# Shaping a nanobody against an archaeal DUF59 protein

The starting design is a nanobody that sets all three CDR loops against the helices and an exposed strand of an archaeal DUF59 domain-containing protein.

Target sequence: MKPKKVLAVKRRLTRLIGTWKDPHTEQSLSETSQIQGLEVTETGKVNIAVVPERPHCPCCLFDLRDLRLKITQIKGVTSVEMIVTGVPAAERWTRVLNPQ

Starting nanobody: EVQLVESGGGVVQPGGSLRLSCAASGFFFELSLNYWYRQAAGIERELIASISTGDIIRYVKSVKGRFTISRDNSENTMYLQMNSLRAEDTGLYYCATRLLFDLENPQLLHWGQGTLVTVSS

Here is the predicted structure of the unmutated complex.
């Protein structure tokens, strides 16, 4: 994928994240510290690192799952990996969010 | 390399207006979280306005209704329009950005050098 197309995917991704409402606050996802890093590769893979707003909240898990699904629908995205950090069960969250 | 350069500061009488600009290079404002801060002498820098990637704009109470943040993506420039200026608005004004596509330091704020605003009669 050419650099111009990678930039277009980045713009679509940041727009989605910038309008995504957090289930526990009035802020959009990009306004919070929940987004810990983003990457869009030349193949259209999206890597996103997140810290859930609440470490033991099922609604945060479901919200992140819905977000991941929406990211997979972005033009130019071929795959999505959502890595959870900063909570006790981060590895389990990551496995649940990134099913085969 | 990431650079932010503020301009437009100066001396103005109370009730006057100034427009600050922040020119960016090495990144795009539309892919980052963008802020205006100010610092009066002897005080910590305070956030006064923000514009997100979703174009959500927020102000602290002390400037709401008087200041307007905006972004021109084609010029990769952010602005702060300051109206009805007061003596308490005197200080150094900084633009700042947080790069979402920075895997190494995703929480790091990048700062400009600041532009001085003086409101005096």
């Amino acid at each position: 994928m050419k650099p111009k197309k990678v930039l277009a995917v980045k713009r679509r991704l940041t727009r989605l994240i910038g309008t995504w409402k957090d289930p526990h606050t009035e802020q959009s996802l990009s306004e919070t510290s929940q987004i810990q890093g983003l990457e869009v590769t030349e193949t259209g893979k999206v890597n996103i690192a997140v810290v859930p707003e609440r470490p033991h909240c099922p609604c945060c898990l479901f919200d992140l799952r819905d977000l991941r699904l929406k990211i997979t629908q972005i033009k130019g995205v071929t795959s999505v990996e959502m890595i959870v950090t900063g909570v006790p069960a981060a590895e389990r969250w990551t496995r649940v969010l990134n099913p085969q | 390399e990431v650079q932010l350069v503020e301009s437009g500061g100066g001396v103005v009488q109370p009730g006057g207006s100034l427009r600050l600009s922040c020119a960016a290079s090495g990144f795009f404002f539309e892919l980052s979280l963008n802020y205006w801060y100010r610092q009066a002498a002897g005080i910590e820098r305070e956030l006064i306005a923000s514009i997100s990637t979703g174009d959500i704009i927020r102000y602290v109470k002390s400037v709401k209704g008087r200041f307007t943040i905006s972004r021109d993506n084609s010029e990769n420039t952010m602005y702060l329009q300051m109206n009805s200026l007061r003596a308490e608005d005197t200080g150094l004004y900084y633009c700042a950005t947080r790069l979402l596509f920075d895997l190494e330091n995703p929480q790091l704020l990048h700062w400009g050098q600041g532009t001085l605003v003086t409101v005096s009669s």

The structures and binding effects described here, however plausible, are computed rather than measured. Numbering is sequential along each chain and follows no antibody scheme.

In CDR1, Phe28 rests on target Leu7, Glu30 forms a salt bridge with target Arg11, and Leu31 lies along the same helix. In CDR2, Thr53 hydrogen-bonds to target Thr14 and Ser30, while Arg58 pairs with target Glu31. CDR3 follows the strand, with Leu100, Phe101 and Leu103 gathered around target Leu38.

## Trial 1

The edits under evaluation are leucine 31 to threonine and arginine 58 to asparagine, and the result is predicted to bind much more loosely than the start. Thr31 still meets target Arg11 and Thr14 but loses Lys10. Asn58 offers target Glu31 a hydrogen bond in place of a salt bridge. Either loss could outweigh the contacts gained elsewhere in CDR2, and the start remains the running best.

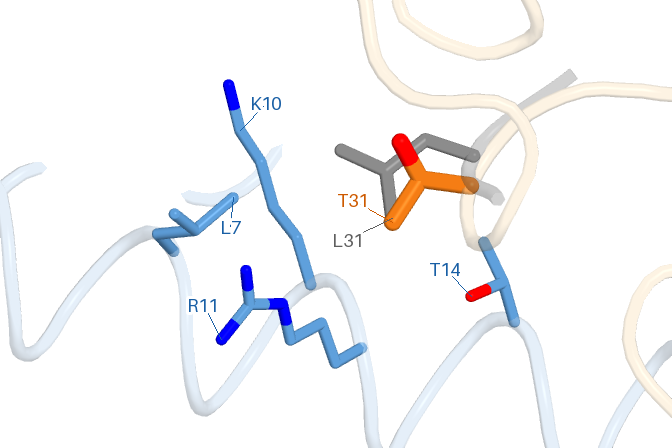
Leucine 31 to threonine, with the old side chain gray, the new one orange, and target Leu7, Lys10, Arg11 and Thr14 blue. These views use one predicted model apiece and draw its polar contacts as dashes; the discussion ignores those that don't recur across predictions.

## Trial 2

For threonine 53 to leucine with leucine 100 to tryptophan, the prediction is a large loss in affinity. Thr53 had hydrogen-bonded to target Thr14 and Ser30, and Leu100 to target Leu38. The variant cannot be placed reliably, so crowding by the larger side chains is only a guess.

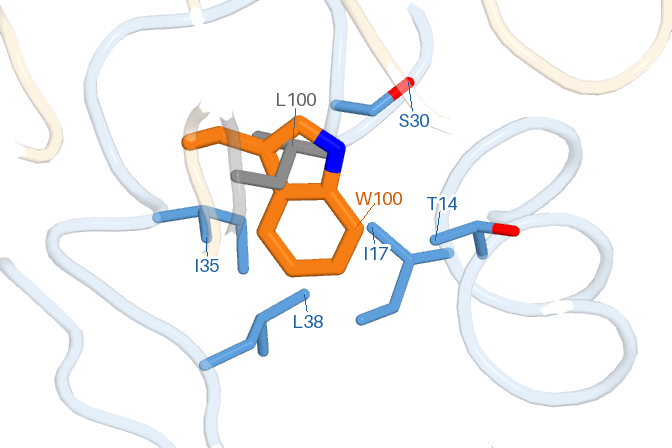
Leucine 100 to tryptophan, overlaid on the earlier pose, near target Ile17, Ile35 and Leu38.

## Trial 3

Changing leucine 31 to glutamine and leucine 33 to asparagine yields a looser predicted binder. Gln31 only grazes the helix where leucine lay against target Lys10, Arg11 and Thr14, and binder Phe28 leaves target Leu7. Asn33 gains a hydrogen bond to the backbone of target Ser30, apparently too little to repay the lost packing.

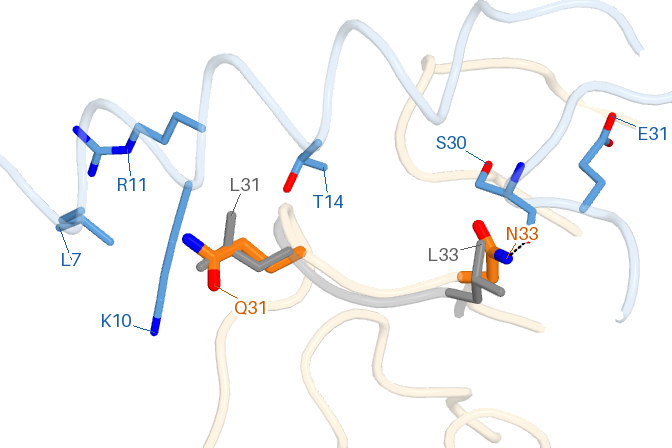
Leucine 31 to glutamine and leucine 33 to asparagine, with target Lys10, Arg11, Thr14 and Ser30.

## Trial 4

Here the edits are glutamate 30 to aspartate and isoleucine 56 to glutamate, and predicted binding is about as tight as before. Asp30 preserves the salt bridge to target Arg11. Glu56 gains one with target Lys21, but puts a negative charge beside target Glu31, which isoleucine also touched. These effects may cancel, and neither edit is kept.

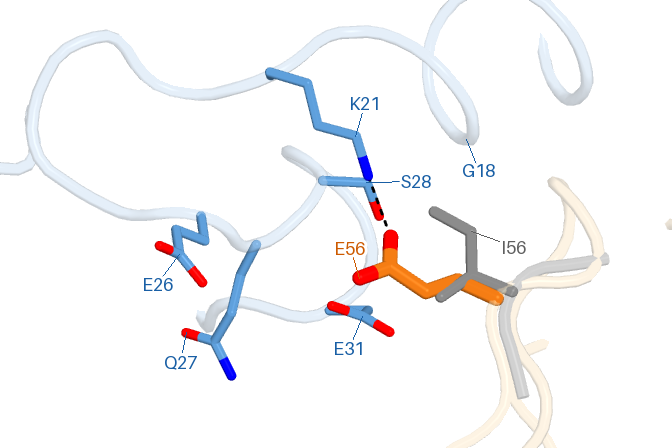
Isoleucine 56 to glutamate among target Lys21, Ser28 and Glu31.

## Trial 5

The forecast for serine 52 to phenylalanine with threonine 53 to valine is a gain in affinity. Phe52 lies against target Ser30 and Glu31, which serine hardly reached. Val53 gives up threonine's hydrogen bond to target Thr14 but still touches that residue, and its backbone bonds to target Ser30. Better nonpolar coverage plausibly explains the gain, and this variant becomes the running best.

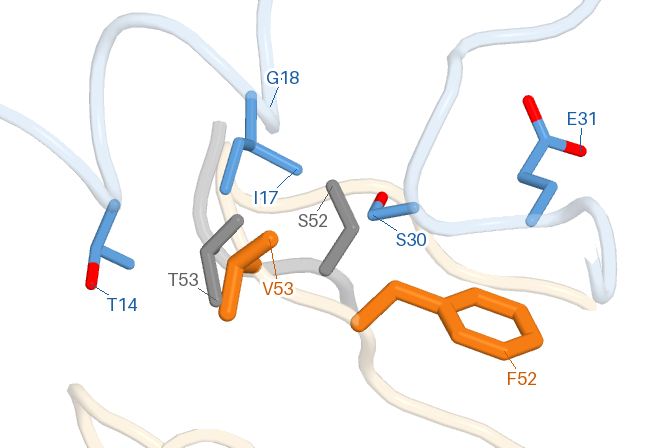
Serine 52 to phenylalanine and threonine 53 to valine, with target Thr14, Ser30 and Glu31.

## Trial 6

Editing leucine 33 to histidine and aspartate 102 to glutamine yields a tighter modelled binder. His33 settles against target Ser30, which leucine only brushes in the running best. Gln102 keeps aspartate's backbone hydrogen bond to target Leu38, and removing a negative charge near target Glu39 may help. Both edits carry forward, their separate effects unknown.

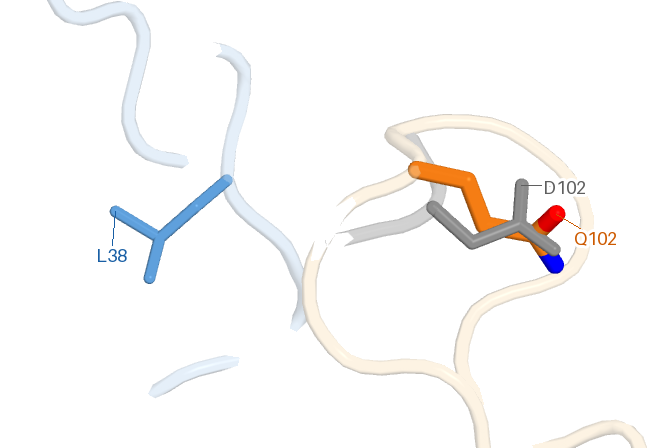
Aspartate 102 to glutamine beside target Leu38.

## Trial 7

This trial tests phenylalanine 52 to tyrosine with leucine 100 to tryptophan, and the variant is expected to bind far more weakly than the running best. Tyr52 retains target Glu31 but loses Ser30. Trp100 reaches beyond target Leu38 to Ile17, Ser30 and Ile35, while binder Phe101 loses target Thr14. Both variants carrying Trp100 fare badly, suggesting that it is too bulky despite its added contacts, though neither isolates it.

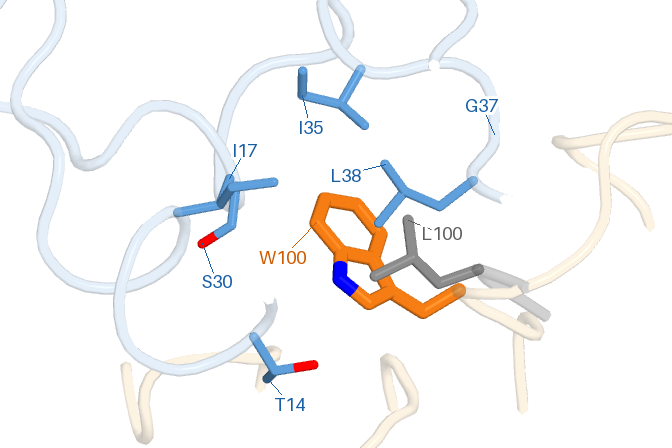
Leucine 100 to tryptophan among target Ile17, Ser30, Ile35 and Leu38.

## Trial 8

For glutamate 30 to aspartate with glutamate 104 to proline, the computed verdict is higher affinity. Asp30 keeps the salt bridge to target Arg11, with less packing. Neither residue at binder position 104 touches the target steadily, but Leu103 now reaches target Asn47, and Asn105 replaces Pro106 against target Gln36. Proline may favor a better-fitting loop shape, although Asp30 could also contribute. Both edits join the running best.

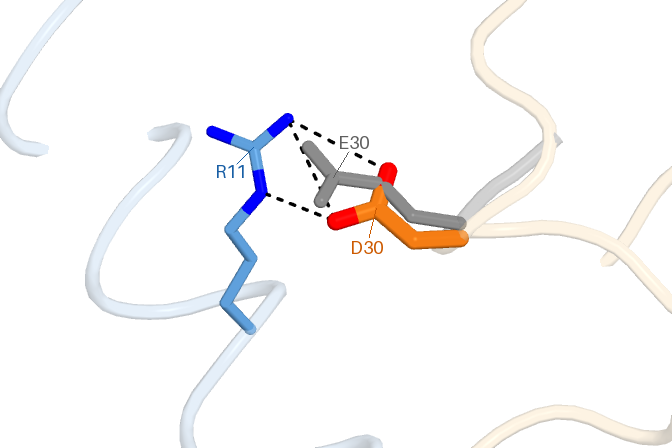
Glutamate 30 to aspartate beside target Arg11.

## Trial 9

Converting leucine 100 to isoleucine and leucine 103 to serine gives weaker predicted binding. Ile100 holds target Leu38 as leucine did. Ser103, however, makes no lasting contact where leucine covered target Gly37, Leu38, Glu39 and Asn47, and the loop's hydrogen bonds to target Gln36 disappear. Uncovering this strand surface seems the likelier cause.

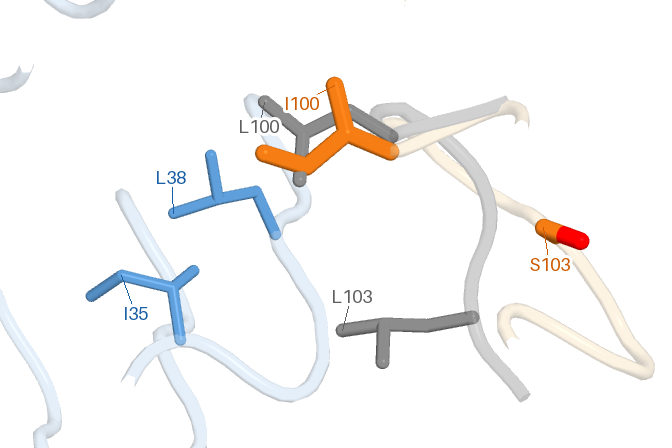
Leucine 100 to isoleucine and leucine 103 to serine, with the old binder overlaid on the new pose, near target Ile35 and Leu38.

## Trial 10

Under evaluation are valine 53 to lysine and leucine 100 to valine, and the result is a much looser predicted binder. No dependable arrangement emerges, so contacts cannot explain the outcome. A long, charged lysine may fit poorly where valine met target Thr14, or Val100 may cover target Leu38 less well.

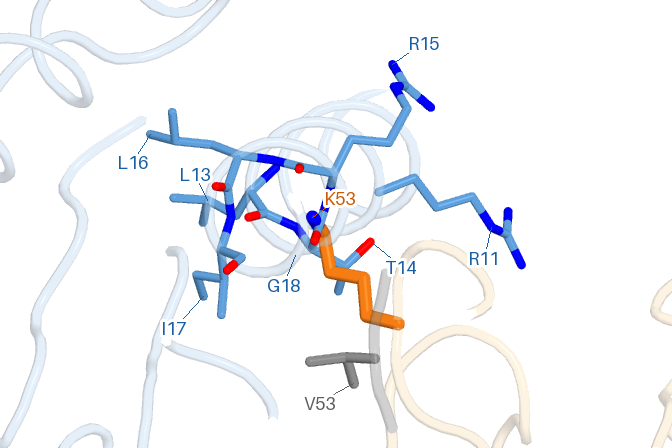
Valine 53 to lysine, overlaid on the earlier pose, near target Thr14, Arg15 and Ile17.

## Trial 11

The prediction for valine 53 to isoleucine with leucine 103 to arginine is a steep drop in affinity. Ile53 keeps valine's contacts and adds target Ile17. Arg103 forms a salt bridge with target Glu39 but abandons Gly37, Leu38 and Asn47, and binder Gln102 loses its backbone bond to the strand. An exposed charge pair may be a poor substitute for leucine's broad fit.

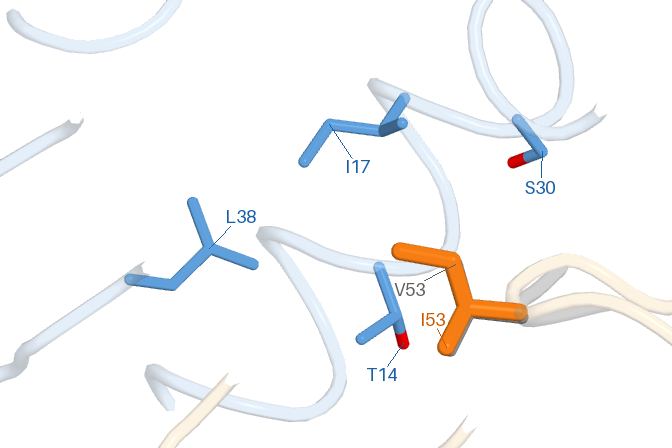
Valine 53 to isoleucine among target Thr14, Ile17, Ser30 and Leu38.

## Trial 12

Arginine 58 to lysine and leucine 103 to isoleucine, applied together, yield a looser modelled binder. Lys58 maintains the salt bridge to target Glu31, and Ile103 touches the same target residues as leucine. The contacts leave this loss unexplained, a reminder that conservative edits can carry a cost.

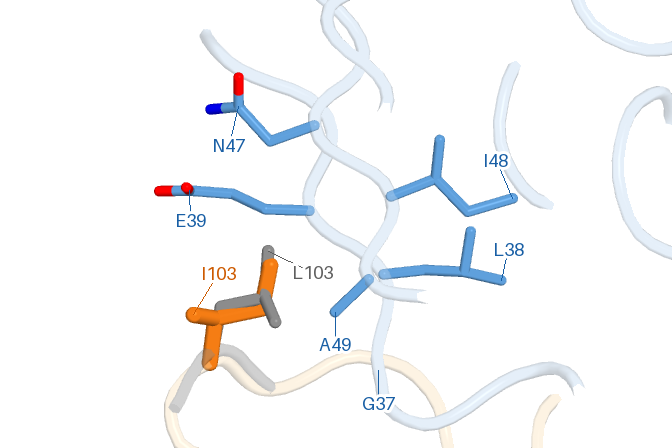
Leucine 103 to isoleucine beside target Gly37, Leu38, Glu39 and Asn47.

## Trial 13

The edits here are phenylalanine 52 to serine and valine 53 to threonine, and binding is predicted to be far weaker. Thr53 recovers its original hydrogen bonds, but Ser52 scarcely reaches target Ser30 and Glu31. The nanobody shifts, and Leu100 loses its backbone bond to target Leu38. This reversal of trial 5 supports the value of the nonpolar pair.

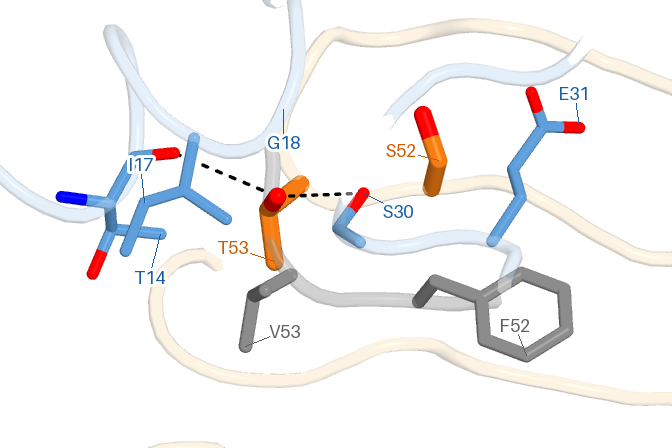
Phenylalanine 52 to serine and valine 53 to threonine, with target Thr14, Gly18, Ser30 and Glu31.

## Trial 14

For valine 53 to histidine with glutamine 102 to tryptophan, the expectation is a large loss in affinity. His53 bonds to the backbone of target Thr14 and Gly18 instead of Ser30, while binder Phe52 loses target Glu31. Trp102 simply preserves the backbone bond to target Leu38. Histidine may unseat CDR2, but a cost from tryptophan cannot be excluded.

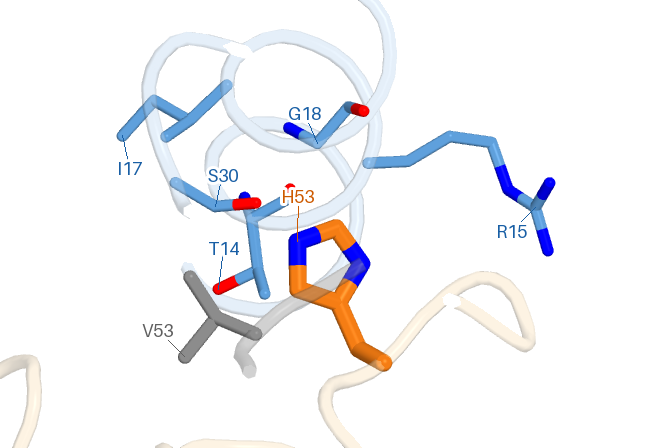
Valine 53 to histidine among target Thr14, Arg15, Gly18 and Ser30.

## Trial 15

Changing phenylalanine 28 to glutamate and leucine 103 to isoleucine yields much weaker predicted binding. Glu28 gives up the ring's contact with target Leu7 and only skims Arg11. Ile103 this time retains just target Glu39, and CDR3 loses hydrogen bonds to the strand. The milder loss in trial 12, which shares Ile103, hints that Phe28 matters.

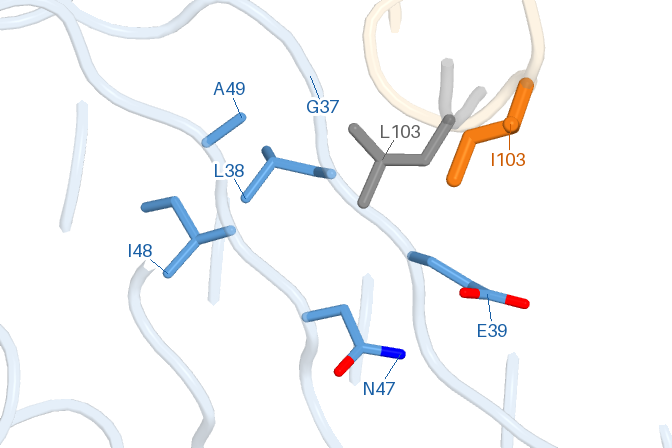
Leucine 103 to isoleucine near target Gly37, Leu38, Glu39 and Asn47.

## Trial 16

This trial evaluates phenylalanine 52 to arginine with leucine 103 to valine, and the variant is predicted to bind more loosely than the running best. Arg52 touches target Ser30 but loses Glu31, forming no salt bridge with it. The shorter Val103 has no stable hold on the strand. Binder Gln102 gains contacts with target Lys10, Glu39 and Val40, seemingly without making up the difference.

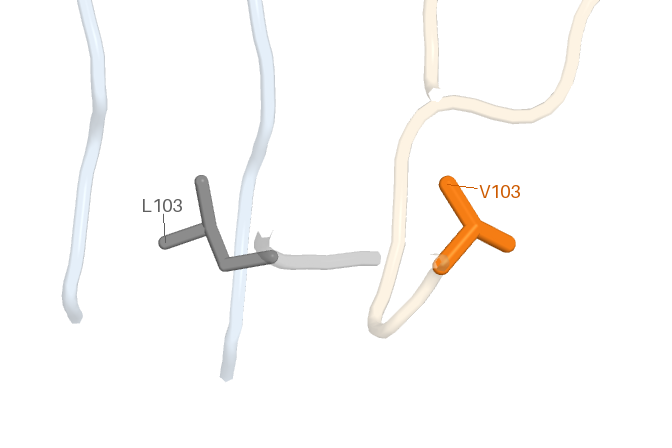
Leucine 103 to valine, with the old binder overlaid on the new pose.

## The final design and what this target wants

The best design comes from trial 8 and is predicted to bind far better than the start, with a confidently modelled interface. It carries Asp30, His33, Phe52, Val53, Gln102 and Pro104.

Final nanobody: EVQLVESGGGVVQPGGSLRLSCAASGFFFDLSHNYWYRQAAGIERELIASIFVGDIIRYVKSVKGRFTISRDNSENTMYLQMNSLRAEDTGLYYCATRLLFQLPNPQLLHWGQGTLVTVSS

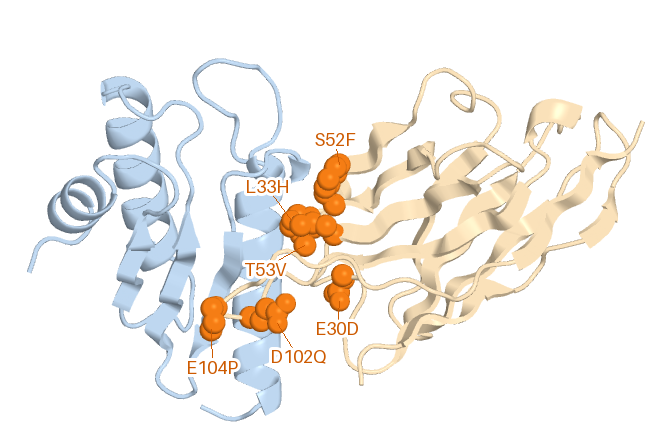
The final complex, with the target pale blue, the binder pale orange and side chains that differ from the start as orange spheres.

Because the edits came in pairs, preferences at single positions are inferences. Along the target helix, the predictions favor hydrophobic Phe28 and Leu31, with an acidic residue at binder position 30 facing target Arg11. In CDR2, they favor Phe52 over target Ser30 and Glu31, compact Val53 against target Thr14, and Arg58 paired with target Glu31.

In CDR3, they favor backbone hydrogen bonds from positions 100 and 102 to target Leu38, surrounded by the nonpolar side chains of Leu100, Leu103 and the unedited Phe101. Pro104 may steady this loop.

The predictions argue against extra bulk at binder positions 53 and 100, against replacing Leu103 even with a close relative, and against trading well-fitted nonpolar contacts for a new hydrogen bond or salt bridge.